Reshaping a minibinder against a Legionella enzyme

The target was oxygen-dependent coproporphyrinogen-III oxidase from Legionella pneumophila subsp. pneumophila: MPISKTLPYNAIEQIKSYLLQLQNTICVSLESIDGKTRFHEDSWQRAAGGGGKTRIMANGNVFEKAGVNFSHVSGEQLPASASAHREELAGRHFSALGVSLVIHPQNPYVPTTHANVRFFVAEKEDSEPVWWFGGGFDLTPYYGFVEDCEHWHQTALNACLPFGETIYPKFKRWCDDYFFIKHRNEARGIGGLFFDDYNEISFDHSFELMRSIGDHFILAYEPIVARRKDIPFGNREKAFQNYRRGRYAEFNLVYDRGTLFGLQSGGRTESILMSLPPIVHWEYNWHPEKGSDEEKLYTDFLPAKDWLKKE

The starting design was a helical minibinder of 70 residues: SDDEEIVEIIKELLEELREMVENGDPEEDIFKILAIIIMLLKEIAGDPEYREEYYELIEDLSEILQEYMR

Modelled complex:
């Protein structure tokens, strides 16, 4: 009898408790870093089942817009995006819980970042529950620094290593493949971790993995912010940031499966669309000047690479 | 071409979405049309003949969403 896949009777409550604690811990850290602005919380209920806590910060010293949102949505039938490949899920009740965040900084030298950890379960009377974890974190610099990329990926490795030597390479590659704007042949950023469908070994093991990734996010991001938040910048750097934010918005609207899932599951608008940058510029056929720092983003940082390989 | 028709359909849906946002239509209805627009945009994203139109449609969508979230 495979004990490793048994879902505890209180699994949702355990996960919800962790996610709410994670949300609070991240928000407190970001408020401390910003030093001016606090998150505003909007607690909401969903008529079809569930609710959430949306936390938004705007117009801070360090952060122009940041959202750190908890959601717990449920329903009688899975969205098409969730059931397309899994006929065993048809007709099942579902619950999806997670924390999702996106941070858009004021200073173009501070990267945008995204993180998410989530749990999904589909249930049917007299059948074993189908469940999995997913999530990750990724970094989107506009002006790249090798030290930042190395730290980011080292922290990602540290989050994964207790669960085996193959976890980080797998989730790193998955992240590189997922956050990719196919029609432009261009990565959104420099990657990190991405995983889905994770229910390996046991519930406890899978939950520990999700918690480790969630807990390491702020360890990955805070030192980068600290190094970059006070770098002087001008109109040139801000304009490039806003141009690159167009690529960010494009990926989130067109390619991100989480956006489509949220829309189809009837989540809260602000929670689903919080990832959008506050100001974007859209320019057709723009290219950076040869030899510029802006060009280095495209040549040295956006192409996928092993940031932890020396040399 | 199929992509020319898709561009025109997206334009019509964006106009409808803008009106729904202005009218305060139910969130569920707005989500349905938004999901359709996103799926259609993905279908034309790789067509170089309609690259400029794709950019304009994404910009229009982004503006509508910024208004909706305000």
């Amino acid at each position: 009898m495979p004990i490793s896949k048994t879902l505890p009777y209180n699994a949702i409550e355990q996960i919800k408790s962790y996610l709410l604690q994670l949300q609070n811990t991240i928000c407190v850290s970001l408020e401390s870093i910003d030093g001016k602005t606090r998150f505003h919380e909007d607690s909401w209920q969903r008529a079809a089942g569930g609710g959430g806590k949306t936390r938004i910060m705007a117009n801070g010293n360090v952060f122009e817009k940041a959202g750190v949102n908890f959601s717990h949505v449920s329903g009688e039938q899975l969205p098409a995006s969730a059931s397309a490949h899994r006929e065993e899920l048809a007709g099942r009740h579902f619950s999806a819980l997670g924390v999702s965040l996106v941070i858009h900084p004021q200073n173009p030298y501070v990267p945008t970042t995204h993180a998410n950890v989530r749990f999904f379960v589909a249930e049917k009377e007299d059948s074993e529950p189908v469940w999995w974890f997913g999530g990750g974190f990724d970094l989107t610099p506009y002006y790249g620094f090798v030290e930042d990329c190395e730290h980011w990926h080292q922290t990602a490795l540290n989050a994964c290593l207790p669960f085996g030597e193959t976890i980080y390479p797998k989730f790193k590659r998955w992240c590189d493949d997922y956050f990719f704007i196919k029609h432009r042949n261009e990565a959104r950023g420099i990657g990190g971790l991405f995983f889905d469908d994770y229910n390996e070994i046991s519930f406890d093991h899978s939950f520990e993995l999700m918690r480790s990734i969630g807990d390491h996010f702020i360890l990955a991001y805070e030192p980068i912010v600290a190094r970059r938040k006070d770098i002087p910048f001008g109109n040139r750097e801000k304009a490039f940031q806003n141009y690159r934010r167009g690529r960010y918005a494009e990926f989130n609207l067109v390619y991100d499966r989480g956006t489509l899932f949220g829309l189809q599951s009837g989540g809260r608008t602000e929670s689903i669309l919080m990832s959008l940058p506050p100001i974007v510029h859209w320019e057709y056929n723009w290219h950076p000047e040869k030899g510029s720092d802006e060009e280095k983003l495209y040549t040295d940082f956006l192409p996928a690479k092993d940031w932890l390989k020396k040399e | 071409s199929d992509d020319e028709e898709i561009v025109e359909i997206i334009k019509e849906l964006l106009e409808e979405l803008r009106e729904m946002v202005e009218n305060g239509d139910p969130e569920e209805d707005i989500f349905k049309i938004l999901a359709i627009i996103i799926m259609l945009l993905k279908e034309i994203a790789g067509d170089p003949e309609y690259r400029e139109e794709y950019y304009e449609l994404i910009e229009d969508l982004s503006e509508i969403l910024q208004e909706y979230m305000r």

The binder laid its second and third helices across a site of mixed chemistry. The target offered a nonpolar stretch, including Leu253, Val254, Leu263, Leu273 and Leu276, and a more polar area where His183, Arg184 and Glu250 lay near the rings of Trp282 and Tyr284. Nothing was measured: all structures and outcomes here were computed predictions. Each variant was made from the best design so far, called the reference, and compared with it.

1. Leu65Phe and Gln66Ile together made predicted affinity fall sharply. On the binder's third helix, Leu65 had rested against target Leu253 and Leu276, while Gln66 had only grazed target Pro278. The variant could not be placed reliably on the target, so its contacts were unknown. A rigid ring may have fitted poorly among the leucines, though either change could have been responsible.

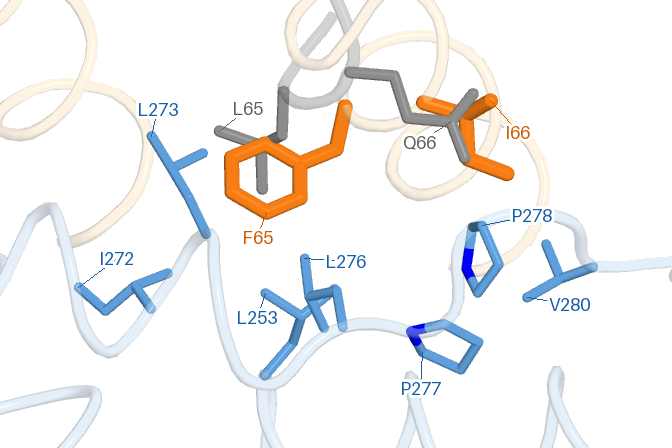
Leu65Phe and Gln66Ile near target Leu253, Leu276 and Pro278, with old side chains in gray, new ones in orange and target residues in blue. In every panel, a dashed line is a polar contact in that particular model; a bond that most other predictions lack is treated as absent in the text.

2. With Arg51Gln and Leu65Gln, the design was much less likely to bind, by the model. Binder Arg51, also on the third helix, had leaned on target Tyr284. Again no trustworthy complex emerged. Burying a polar amide among leucines is usually costly, which made Gln65 a plausible cause, but its effect was not isolated.

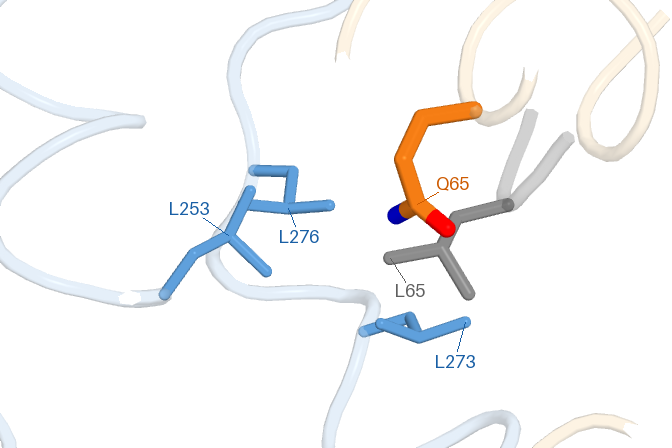
Leu65Gln beside target Leu253, Leu273 and Leu276.

3. Phe31Met, Ile38Phe and Tyr68Phe were expected to reduce affinity. On the second helix, Phe31 had covered target Leu263, Gly266 through Thr269, and Ile272, while Ile38 had touched target Leu253. On the third, Tyr68 had hydrogen-bonded to target Thr269. Phenylalanine lacks the hydroxyl for that bond, but the new binding geometry was too uncertain to show which change mattered.

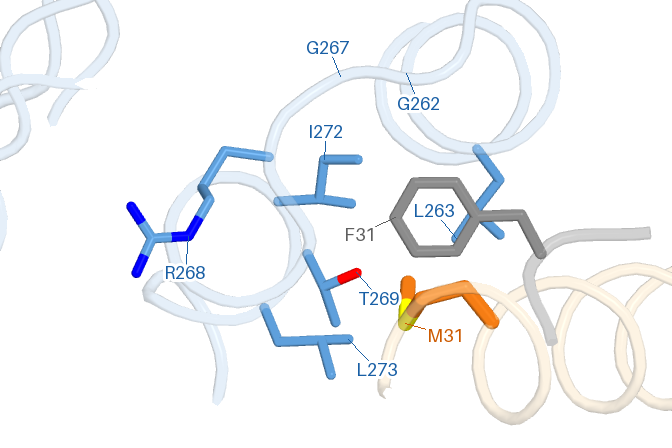
Phe31Met with target Leu263, Arg268, Thr269 and Ile272.

4. Glu52Gln and Met69Leu left predicted affinity about where it was. At opposite ends of the third helix, Gln52 made fuller contact with target Tyr284 than glutamate had, and Leu69 took over methionine's contact with target Leu273. Both replacements were close in size to the originals, which may explain why they were tolerated. Neither was kept.

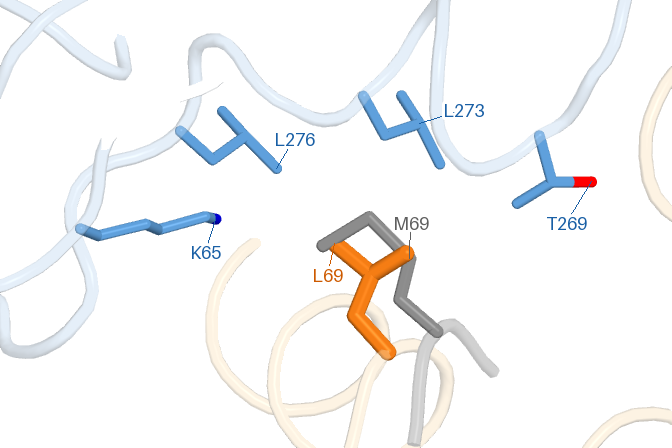
Met69Leu near target Lys65, Leu273 and Leu276.

5. Ala45Thr made no appreciable difference to modelled binding. This residue sat in the loop between the binder's second and third helices, and threonine touched target His183 just as alanine had. Its added hydroxyl found no hydrogen-bond partner on the target. The starting design remained the reference.

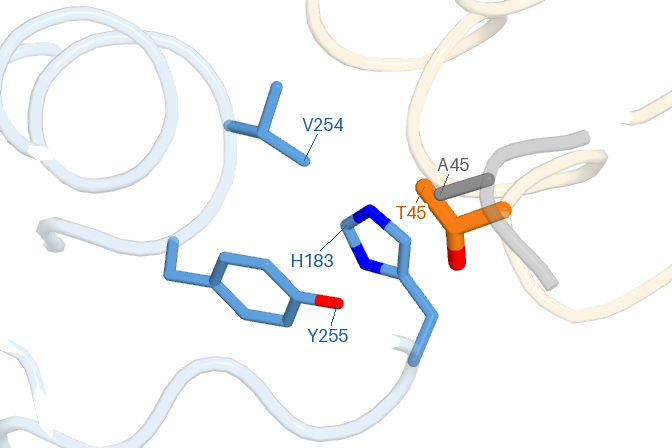
Ala45Thr alongside target His183, Val254 and Tyr255.

6. After Glu52Lys and Tyr55Asp, predicted affinity rose substantially. On the third helix, Tyr55 had made no consistent contact, whereas Asp55 formed a salt bridge with target Arg184 and, like Lys52, lay against target Tyr284. Binder Arg51 also gained a hydrogen bond to the backbone of target His183. The new charge pair was an attractive explanation, although the two changes were not tested separately. This variant became the reference.

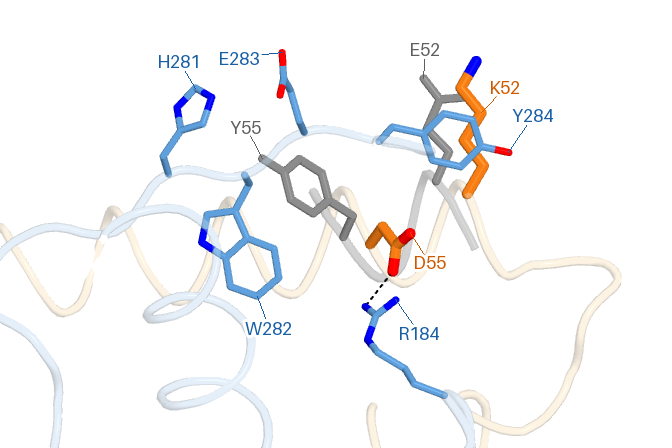
Tyr55Asp and Glu52Lys with target Arg184, Trp282 and Tyr284.

7. Arg51Met and Tyr54Phe were expected to enhance affinity, and both were carried forward. Met51 gave up the bond to target His183 and only brushed the surface, but it also removed a positive charge from beside target Arg184. One helical turn along, Phe54 stayed against target His183 and Glu250 while losing tyrosine's hydrogen bond to the latter. Less repulsion, or fewer polar groups to strip of water, may have outweighed the lost bonds.

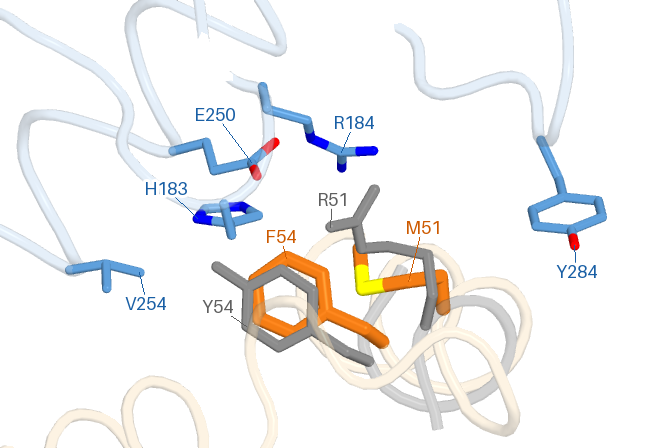
Tyr54Phe and Arg51Met near target His183, Arg184 and Glu250.

8. Combining Lys42His, Asp55Glu and Ile58Asn brought a steep fall in predicted affinity. On the second helix, His42 kept lysine's contacts with target Val254 and Tyr255 and added a hydrogen bond to the Val254 backbone. Glu55 preserved the salt bridge but touched target Tyr284 instead of Trp282. Midway along the third helix, Ile58 had met target Glu250 and Trp282, while Asn58 reached only the tryptophan. Losing nonpolar bulk there possibly cost more than the added bond returned.

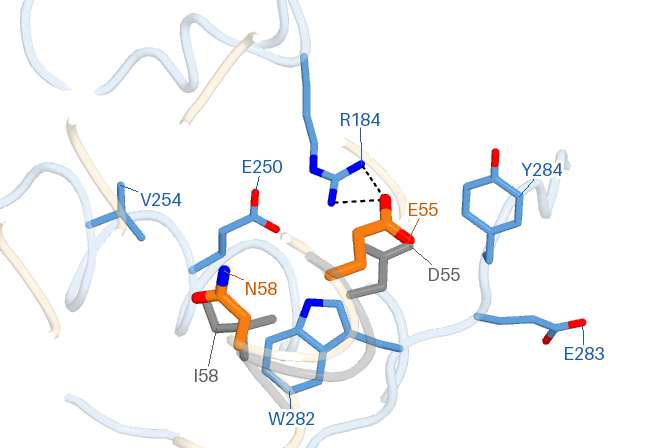
Asp55Glu and Ile58Asn beside target Arg184, Glu250, Trp282 and Tyr284.

9. Ala45Gly and Met51Glu made binding far less likely, by the model. Glu51 gained a salt bridge with target Arg184 and closer contact with Tyr284, which did not explain the decline. Gly45, however, nearly lost touch with target His183. Glycine may have loosened the binder's loop, or position 51 may have been better served by an uncharged side chain.

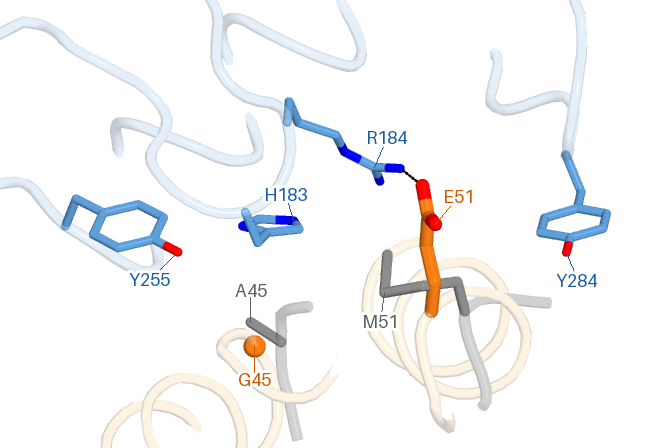
Met51Glu and Ala45Gly with target His183, Arg184 and Tyr284.

10. With Lys52Pro and Tyr68Phe, predicted affinity fell. Pro52 still touched target Tyr284, and Phe68 added contact with target Leu273 but could not hydrogen-bond to Thr269. Binder Glu27 also lost its bond to that threonine's backbone. Either the missing bonds or proline's tendency to disturb a helix could have accounted for the result.

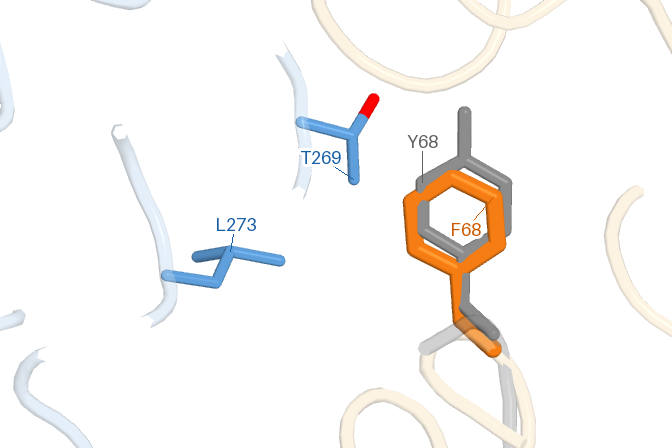
Tyr68Phe next to target Thr269 and Leu273.

11. Lys42Ala and Asp55Ser were expected to reduce affinity greatly. Lys42 had lain across target Val254 and Tyr255, and Asp55 had paired with target Arg184. The prediction gave no dependable arrangement for the new complex. Alanine lacks lysine's reach and serine lacks aspartate's charge, so both helices may have lost a hold at once.

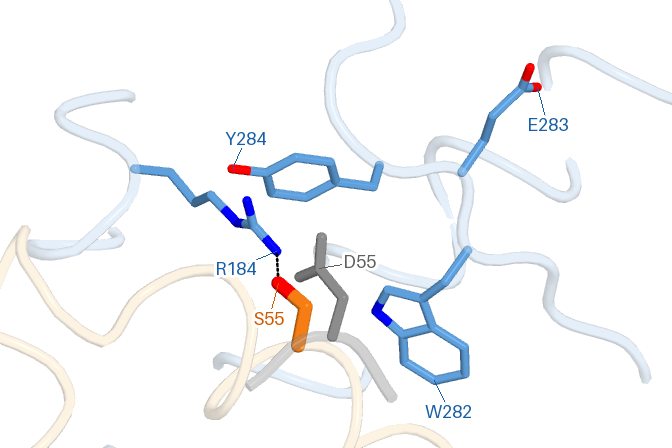
Asp55Ser near target Arg184, Trp282 and Tyr284.

12. Ile58Met, on its own, raised predicted affinity and gave a new reference. Methionine touched the same target residues as isoleucine, Glu250 and Trp282, so the contacts alone did not explain the gain. Its longer, flexible side chain may have settled better against the tryptophan ring, and it generally suits a helix better than beta-branched isoleucine.

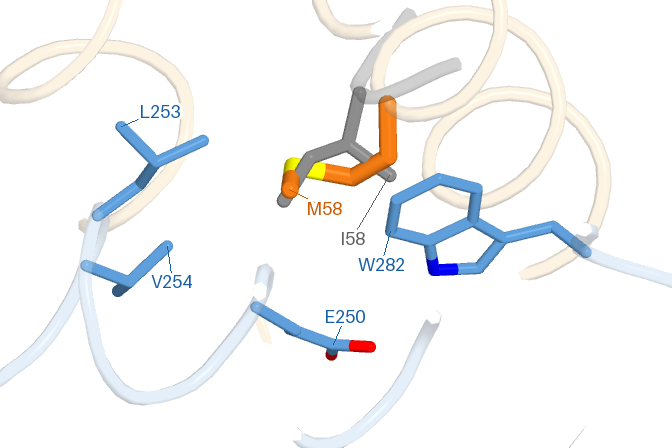
Ile58Met among target Glu250, Leu253, Val254 and Trp282.

13. The variant carrying Ala45Lys, Glu59Gln and Met69Gln was more likely to bind, by the model, and all three changes were kept. From the loop, Lys45 retained target His183 and also reached Val254 and Tyr255. On the third helix, Gln59 stayed against target Trp282 and added hydrogen bonds to the backbones of Val280 and Trp282; an amide can donate such bonds, which a charged glutamate cannot. Gln69 kept the contact with target Leu273 and bonded to the target's Lys65. Contacts along the second helix shifted too, and no single change could claim the credit.

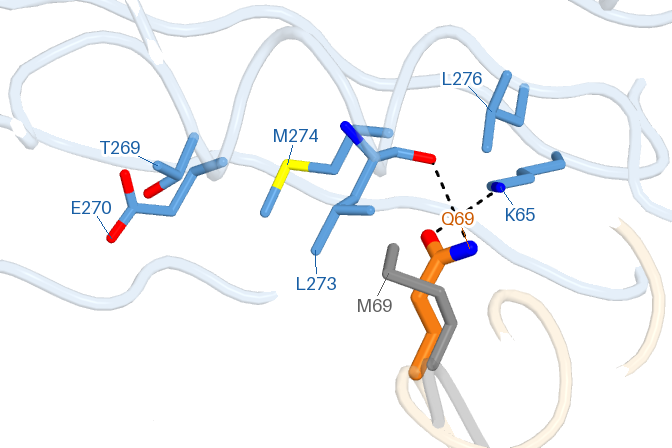
Met69Gln with target Lys65, Thr269 and Leu273.

14. Met58Lys sent predicted affinity down sharply. In the reference, Met58 had nestled among target Glu250, Leu253 and Trp282, but the lysine variant could not be positioned with any certainty. Despite the nearby glutamate, this spot probably exacted too high a price for burying a charge, in keeping with the poor showing of the Asn58 variant.

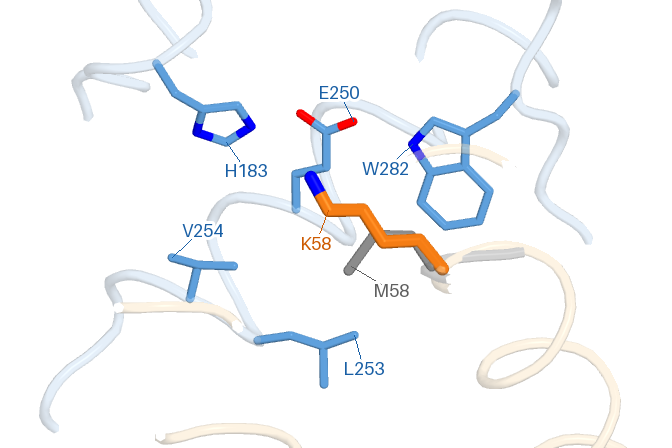
Met58Lys beside target Glu250, Leu253 and Trp282.

The best design overall was variant 13, which had a confidently modelled interface and was predicted to bind far better than the start. It carried Ala45Lys, Arg51Met, Glu52Lys, Tyr54Phe, Tyr55Asp, Ile58Met, Glu59Gln and Met69Gln.

Its sequence was: SDDEEIVEIIKELLEELREMVENGDPEEDIFKILAIIIMLLKEIKGDPEYMKEFDELMQDLSEILQEYQR

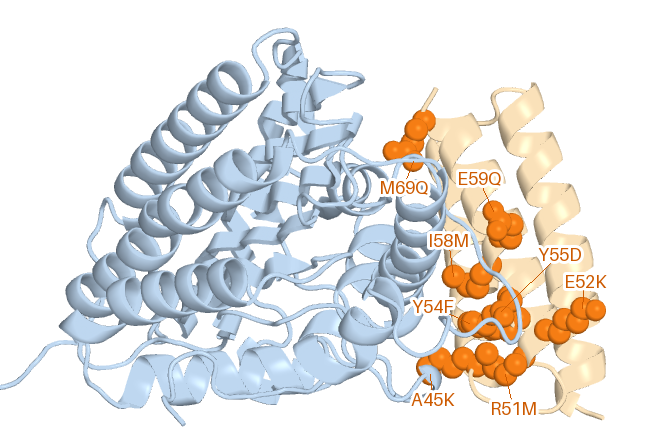
The final complex, with the target in pale blue, the binder in pale orange and side chains that differ from the start as orange spheres.

Against this target, the predictions favored covering the leucine-rich stretch with nonpolar binder residues, notably Phe31, Leu34, Ile38 and Leu65, with Tyr68 alongside and Lys42 over target Val254. The clearest single preference was at binder position 58, where methionine against target Trp282 outdid isoleucine and lysine fared far worse. Near target His183 and Arg184, the favored combination was uncharged Met51 and Phe54 with acidic Asp55, plus Lys52 against target Tyr284. A long side chain at position 45 and hydrogen-bonding amides at 59 and 69 were favored as a group.

The predictions argued against polar or charged residues at binder position 58. Less directly, because these changes came with others, they disfavored phenylalanine or glutamine at 65, removing the hydroxyl at 68, shortening 42 and 55 together, and pairing glycine at 45 with glutamate at 51. An extra salt bridge or hydrogen bond did not guarantee higher predicted affinity when packing was lost elsewhere.